Substitutions in a minibinder against nicotinamide-nucleotide amidase

The target is nicotinamide-nucleotide amidase, a bacterial enzyme of NAD salvage. The site considered here combines helical surface, a beta strand and nearby loops.

Target sequence: MELHISLSQKLGALLRDNQHVMTTAESCTGGGVASAVTDVAGSSQWFDRAFVTYSNAAKMEMLGVSEATLAQHGAVSEPVVKEMVLGALQHSHATIGVAISGIAGPDGGSEDKPVGTVCFGFADQPGWLQIETCHFAGDRATVRAKAVTHALNVICQHLED

The starting design is a 63-residue minibinder: EYEDFRPVEREYSDFIYLDVYDGDEKVATILIDEDELEEDVEFRLRGRRYRFRRRRGRIELLR

The predicted pose of the binder on its target:
Amino acid sequence: MELHISLSQKLGALLRDNQHVMTTAESCTGGGVASAVTDVAGSSQWFDRAFVTYSNAAKMEMLGVSEATLAQHGAVSEPVVKEMVLGALQHSHATIGVAISGIAGPDGGSEDKPVGTVCFGFADQPGWLQIETCHFAGDRATVRAKAVTHALNVICQHLED
Amino acid sequence: EYEDFRPVEREYSDFIYLDVYDGDEKVATILIDEDELEEDVEFRLRGRRYRFRRRRGRIELLR
């Protein structure tokens, strides 16, 4: 909680000053990004909603992620987080968003996608689209915390540019 | 022979990142915890394992 509060305050100011409203599409972080953002008083001014899509069915039903994309690439993949973030923007009133799908561990990793692999999709209404794969070391709690931190960092850096 | 990925360290706020490039394309990003600053960093990409040796002031891809 305290690890994110100053970053969340910075993000809130940037979102407000740029007249953005944020959404999240979270899997492995379980709502941690939304929790971090909403820790700041007044955050209803710049935060719309979170989609916590912990299952493939939820990704399809809530965000419109296609079954073919999930079958072909797996839930922890760049094509899936791209569809997640675009779906989150389409199904909300938000103007900027982040999608997160990853393997926090201790189980679930593979040789291609070891524990700590986390994919991110970022998008905004002017047309920003940034899709990336990150690798975080540490236990489950550390991987989830690093994923939350990264989500906030990337949006802050984007809005400062 | 092996792919010649280029690791680039960057800082944002108080966070240290290692971005891995293949030419001009960023193919991976690693967020480095404070406790991890002096350790070699390993990751897998395209089915292969890679290791970056991190020393203060210097980063290199190990074979």

Every structure here is predicted, and every reported effect rests on a computed assessment of the interface rather than a measurement. Each mutant is compared with the reference, meaning the best design so far. Substitutions are always in the binder.

What does Y17K/I30Q/R44E do to the starting design?

Result: Predicted affinity is lower. The substitutions put charged or polar side chains on the binder's second, third and fourth strands. Neither design has a reliably predicted position on the target, so contacts cannot explain the difference.

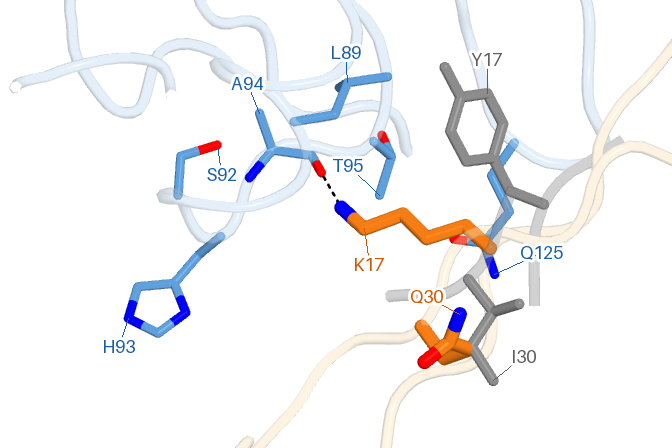
Y17K and I30Q near target Leu89, Ser92 and His93, with the old binder overlaid on the new pose, old side chains in gray, new ones in orange and target residues in blue. Dashes in these pictures mark polar contacts in a single prediction; a bond that most other predictions lack is treated as absent in the text.

How does T29Y/L31W, with bulky aromatics on the third strand, compare?

Result: It underperforms in silico. The binding pose remains uncertain, leaving no dependable contacts to interpret. The starting design stays the reference.

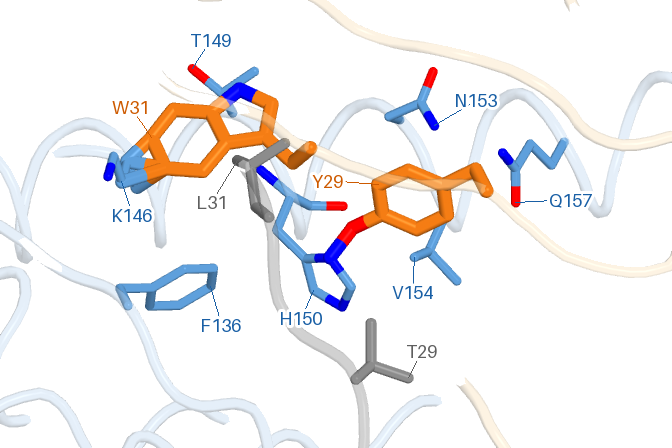
T29Y and L31W with target Phe136, Lys146, Thr149 and His150.

What about S13N/A28D, in a loop and the third strand?

Result: Predicted affinity is higher, and this mutant becomes the reference. A confident pose appears. Binder Asn13 lies against target Leu7 and Lys10 and hydrogen bonds to Lys10 and Asn153, while binder Asp28 touches and hydrogen bonds to target His135. An amide reaches farther than serine's hydroxyl, and a carboxylate accepts hydrogen bonds that alanine's methyl cannot. Either or both may help settle the pose.

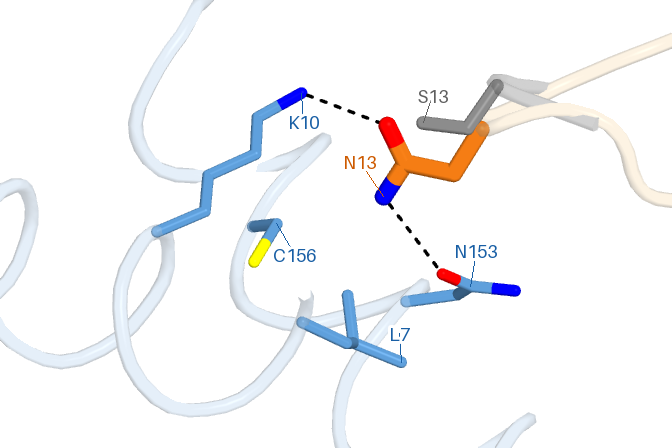
S13N with target Leu7, Lys10, Asn153 and Cys156.

What happens when F15N/R44F moves a phenylalanine from the second strand to the fourth?

Result: The pair is predicted to be helpful and is kept. Binder position 15 trades packing on target Leu3 and Thr149 for a hydrogen bond to Asn153. Binder Arg44 touched target Glu111 and bonded to its backbone, whereas Phe44 rests on Pro114 and His135. Amides pair well, and aromatic rings sit well against proline, so both changes are plausible contributors.

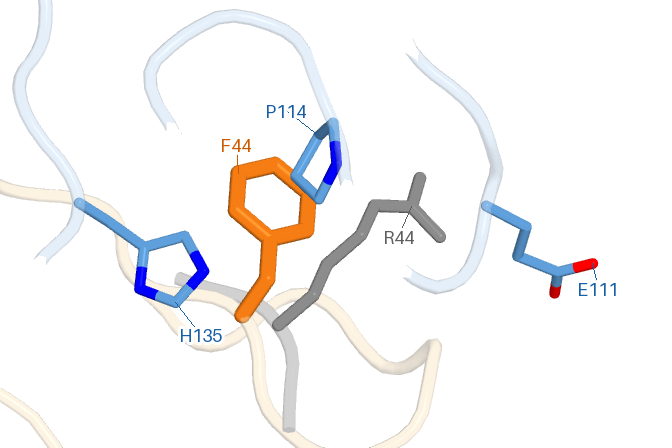
R44F with target Glu111, Pro114 and His135.

How does L31Y/E36D fare?

Result: Predicted affinity is much lower, and the pose becomes uncertain. In the reference, binder Leu31 nestles against target Phe136, Lys146 and Thr149, and Glu36, on the binder's helix, forms a salt bridge with Lys146. Tyrosine may be too bulky for that spot, or aspartate too short for the bridge.

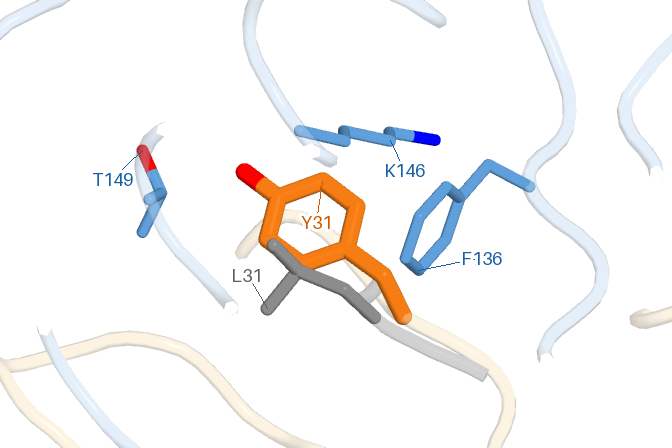
L31Y overlaid on the reference pose, with target Phe136, Lys146 and Thr149.

What is the effect of T29V/L31M/F43T on the third and fourth strands?

Result: It is computed to be favorable, giving a new reference. Binder Val29 keeps threonine's contact with target Cys134 and its backbone pairing with His135, and extends that pairing to Thr133. The flexible Met31 covers the same target residues as leucine and also reaches His150, though the backbone hydrogen bond to Lys146 drops out. Binder Thr43 hydrogen bonds to target His135, where phenylalanine had no stable contact. Binder Asp28 loses its bond to the His135 backbone, but the gains together seem to outweigh the losses.

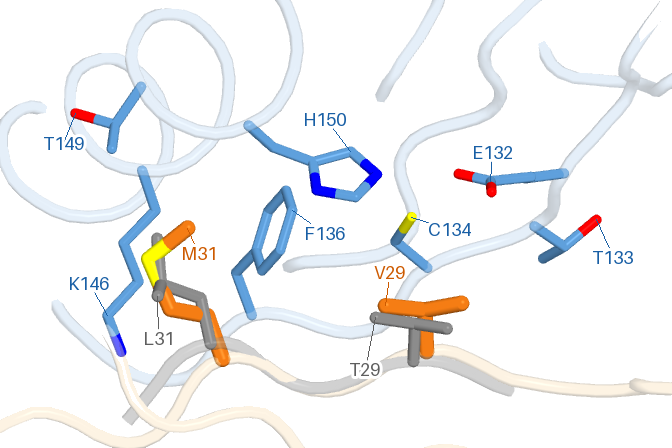
L31M and T29V with target Thr133, Cys134, Phe136, Lys146, Thr149 and His150.

Where does K26R/I30M/D33T leave the design?

Result: This mutant outperforms in silico and takes over as the reference. On the binder's third strand, Arg26 retains lysine's salt bridge to target Glu132, and Met30 packs against target His135, which isoleucine only grazed. Binder loop position 33 gives up most of its contact with target Lys146. Methionine's longer reach may help, but its effect cannot be separated from the others.

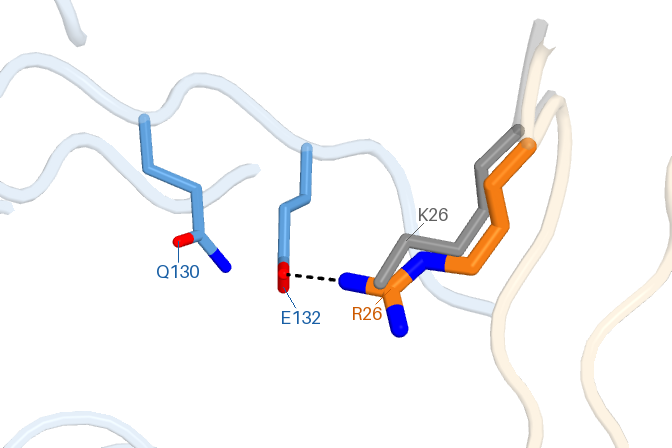
K26R with target Gln130 and Glu132.

What follows from replacing aromatics with amides in Y17Q/F44N?

Result: The change is predicted to be very harmful, with no reliable pose left. In the reference, Tyr17 on the binder's second strand leans on target His150 and hydrogen bonds to it and to Asn153. Binder Phe44 covers the target loop at Glu111, Asp112 and Pro114. Amides can hydrogen bond, but probably cannot replace those broad ring surfaces.

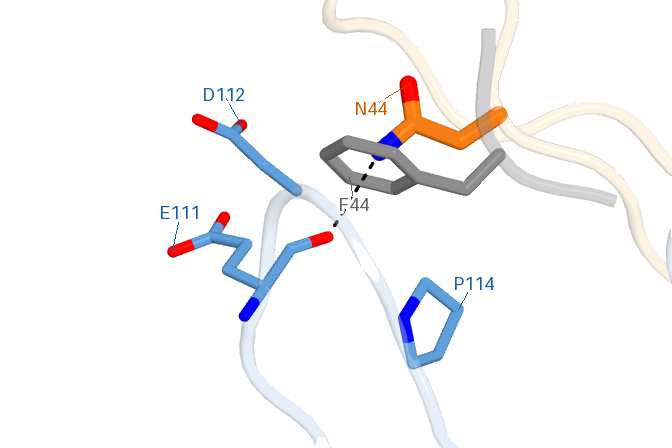
F44N with target Glu111, Asp112 and Pro114.

How does R10Q/R26K, on the first and third strands, compare?

Result: It underperforms badly in silico, and the pose is no longer dependable. Contacts explain little here. Binder Arg10 only brushes target Gln157, and Lys26 made the salt bridge to target Glu132 in an earlier reference.

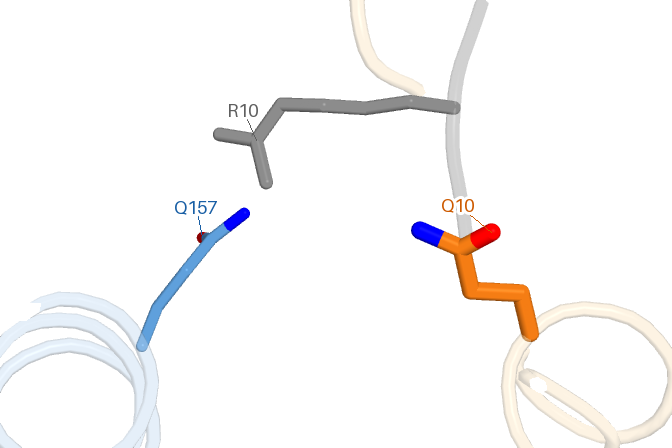
R10Q overlaid on the reference pose, with target Gln157.

What comes of removing a hydroxyl and reversing a charge with Y12F/E36K?

Result: Predicted affinity is far lower, and the binder cannot be placed with confidence. Tyr12, on its first strand, lies along target Asn153, Cys156 and Gln157, hydrogen bonding to Glu160 and the Gln157 backbone. Phenylalanine lacks the hydroxyl for such bonds, while binder Lys36 would put a positive charge beside target Lys146. Either could account for the drop.

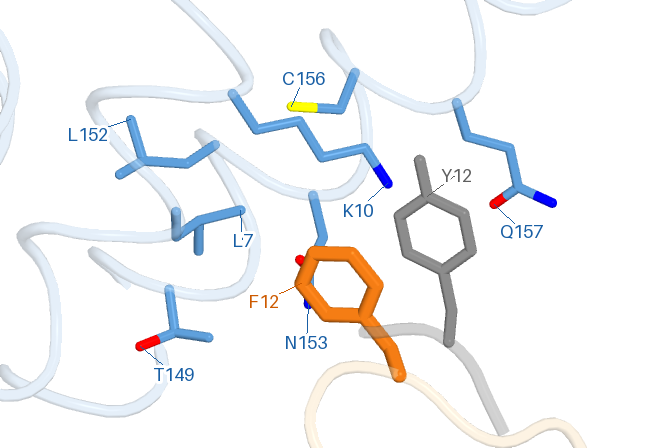
Y12F overlaid on the reference pose, with target Lys10, Asn153, Cys156 and Gln157.

What does N13D/D28A/V29T do?

Result: It is computed to be strongly unfavorable, although a pose survives. Binder Asp13 loses asparagine's hydrogen bonds to target Lys10 and Asn153, and Ala28 barely reaches target His135. Binder Thr29 preserves the backbone pairing and the contact with target Cys134, which suggests the trouble lies at positions 13 and 28. Farther off, binder Tyr12 loses its bond to the target's Gln157 backbone, and Thr43 its bond to His135.

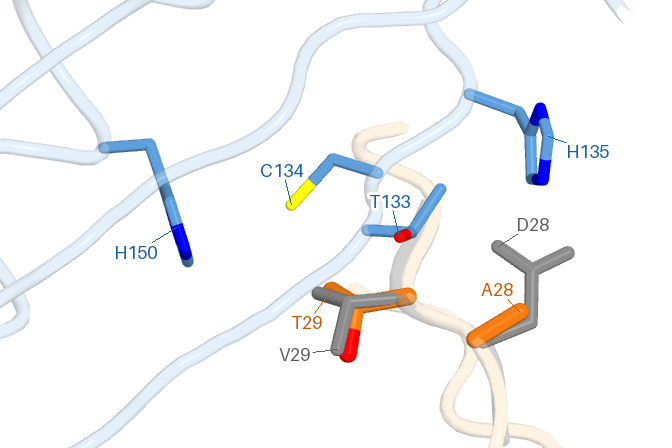
V29T and D28A with target Thr133, Cys134, His135 and His150.

How do the larger side chains of N15Q/D28Y fare?

Result: Predicted affinity is sharply lower. Binder Gln15 keeps the hydrogen bond to target Asn153 and adds contact with Thr149. Binder Tyr28 spreads over target Thr133, Cys134 and His135, but neither it nor Thr43 now hydrogen bonds to His135. Extra packing seems a poor substitute for those polar contacts.

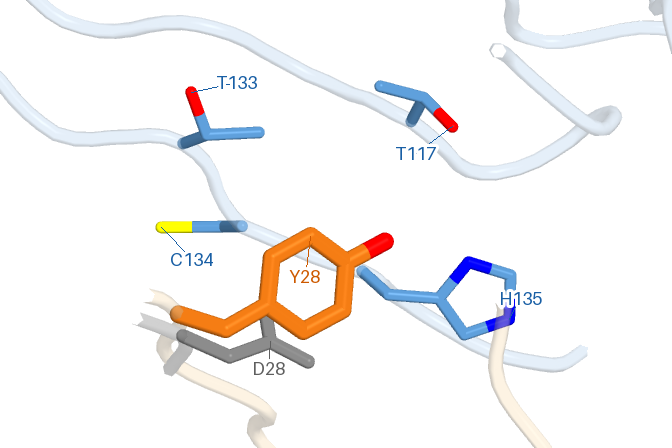
D28Y with target Thr117, Thr133, Cys134 and His135.

What about Y12H/V27L/E36Y?

Result: The combination is predicted to be highly harmful, leaving the pose unresolved. Histidine at binder position 12 may fall short of target Glu160, and Tyr36 has no negative charge to offer target Lys146. Binder Val27 hardly touches target Thr133, so contacts say little about the leucine.

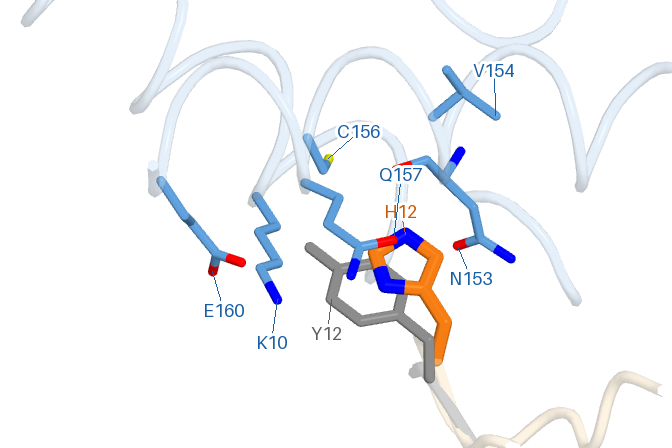
Y12H overlaid on the reference pose, with target Asn153, Cys156, Gln157 and Glu160.

What is the effect of R10G/T43V?

Result: This mutant underperforms by a wide margin in silico and has no trustworthy pose. Valine matches the shape of binder Thr43 but lacks a hydroxyl to bond with target His135. Glycine may also loosen the binder's first strand. Both mutants that replace Arg10 do poorly, though neither isolates it.

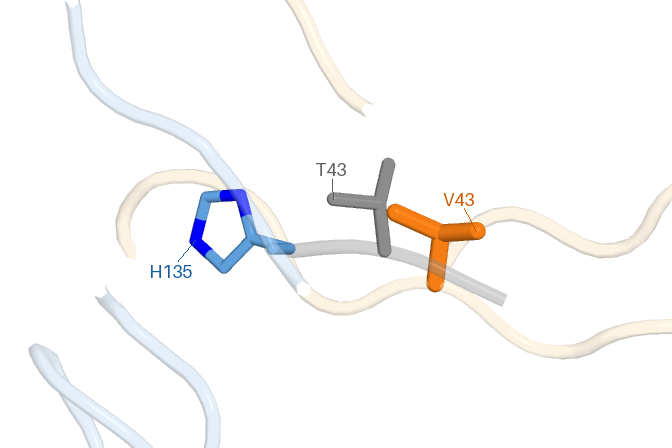
T43V overlaid on the reference pose, with target His135.

How does Y12W/D28Q/M30W compare?

Result: Predicted affinity is much lower, with an uncertain pose. Tryptophan removes the binder's Tyr12 hydroxyl and adds bulk against the target helix. The other substitutions alter binder residues that touch target His135, where a longer amide and a large ring may fit poorly.

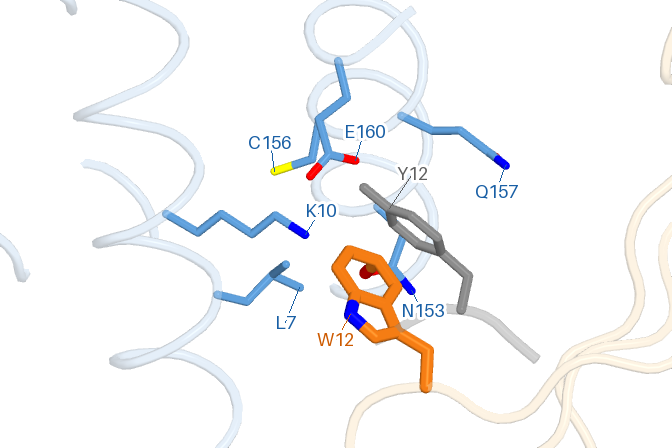
Y12W with target Asn153, Cys156, Gln157 and Glu160.

What happens when Y17W/F44Y swaps aromatics for other aromatics?

Result: The swap is computed to be very unfavorable, and confidence in the pose is lost. Binder Trp17 may not reproduce tyrosine's hydrogen bonds to target His150 and Asn153, and Tyr44 adds a hydroxyl that the target loop may not accommodate. A ring alone is apparently not enough for at least one of these positions.

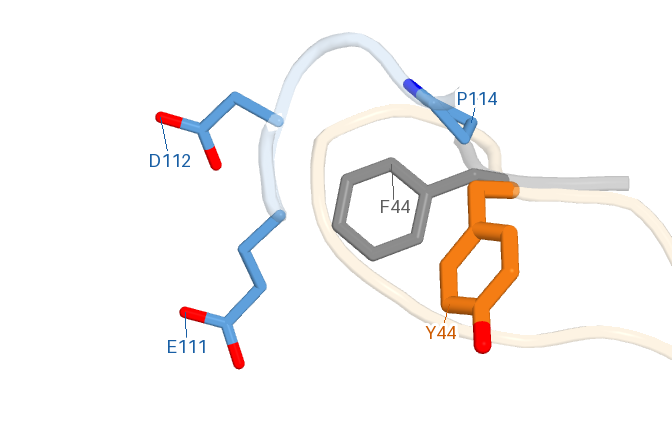
F44Y overlaid on the reference pose, with target Glu111, Asp112 and Pro114.

What does D28A/V29S/F44Y do to the third and fourth strands?

Result: It is predicted to be severely harmful. A pose remains, but the interface thins. Binder Ala28 has no stable contact, Ser29 only skims target Cys134 and loses the backbone pairing, and Thr43 no longer bonds to target His135. Binder Tyr44 keeps target Pro114 but leaves Glu111 and Asp112. Serine favors strands less than valine or threonine, which may contribute.

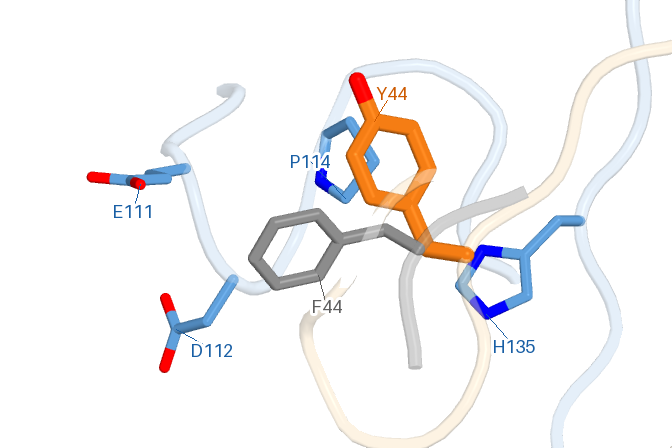
F44Y with target Glu111, Asp112, Pro114 and His135.

How does D28E/F44L fare?

Result: Predicted affinity is far lower, and no clear pose emerges. Binder Glu28 keeps the charge but may overshoot target His135, while Leu44 stays hydrophobic but offers target Pro114 no flat ring. Shape and length probably matter as well as chemical class.

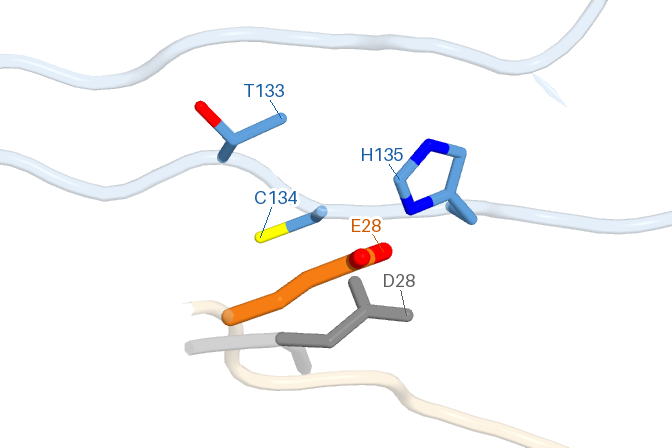
D28E overlaid on the reference pose, with target Thr133, Cys134 and His135.

The best design overall is the reference reached with K26R/I30M/D33T, which also carries S13N/A28D, F15N/R44F and T29V/L31M/F43T. Its predicted affinity is far higher than that of the starting design, and its modelled interface is confident.

Final sequence: EYEDFRPVEREYNDNIYLDVYDGDERVDVMMITEDELEEDVETFLRGRRYRFRRRRGRIELLR

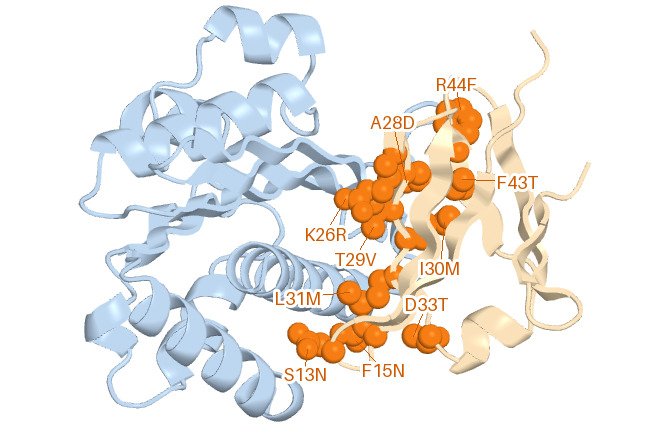
The final complex, with the target in pale blue, the binder in pale orange and side chains that differ from the start as orange spheres.

Because substitutions always came in groups, the preference at any one position is an inference. The predictions favor a binder strand that pairs with the target's strand at His135, with binder Val29 against target Cys134 and Arg26 bridging to target Glu132. Around His135, they favor short hydrogen-bonding side chains, binder Asp28 and Thr43, alongside the flexible Met30. Binder Phe44 covers the target loop at Pro114.

Along the target's helices, they favor tyrosines at binder positions 12 and 17, which both pack and hydrogen bond, and asparagines at 13 and 15, which engage target Asn153. Binder Met31 fits among target Phe136, Lys146, Thr149 and His150, and binder Glu36 supplies a negative charge for Lys146.

The predictions argue against large aromatics at binder position 31, replacing Tyr12, Tyr17, Asp28, Glu36 or Phe44 even with close relatives, and removing the Thr43 hydroxyl. They also favor leaving Arg10 in place, although its slight contact with the target does not explain why.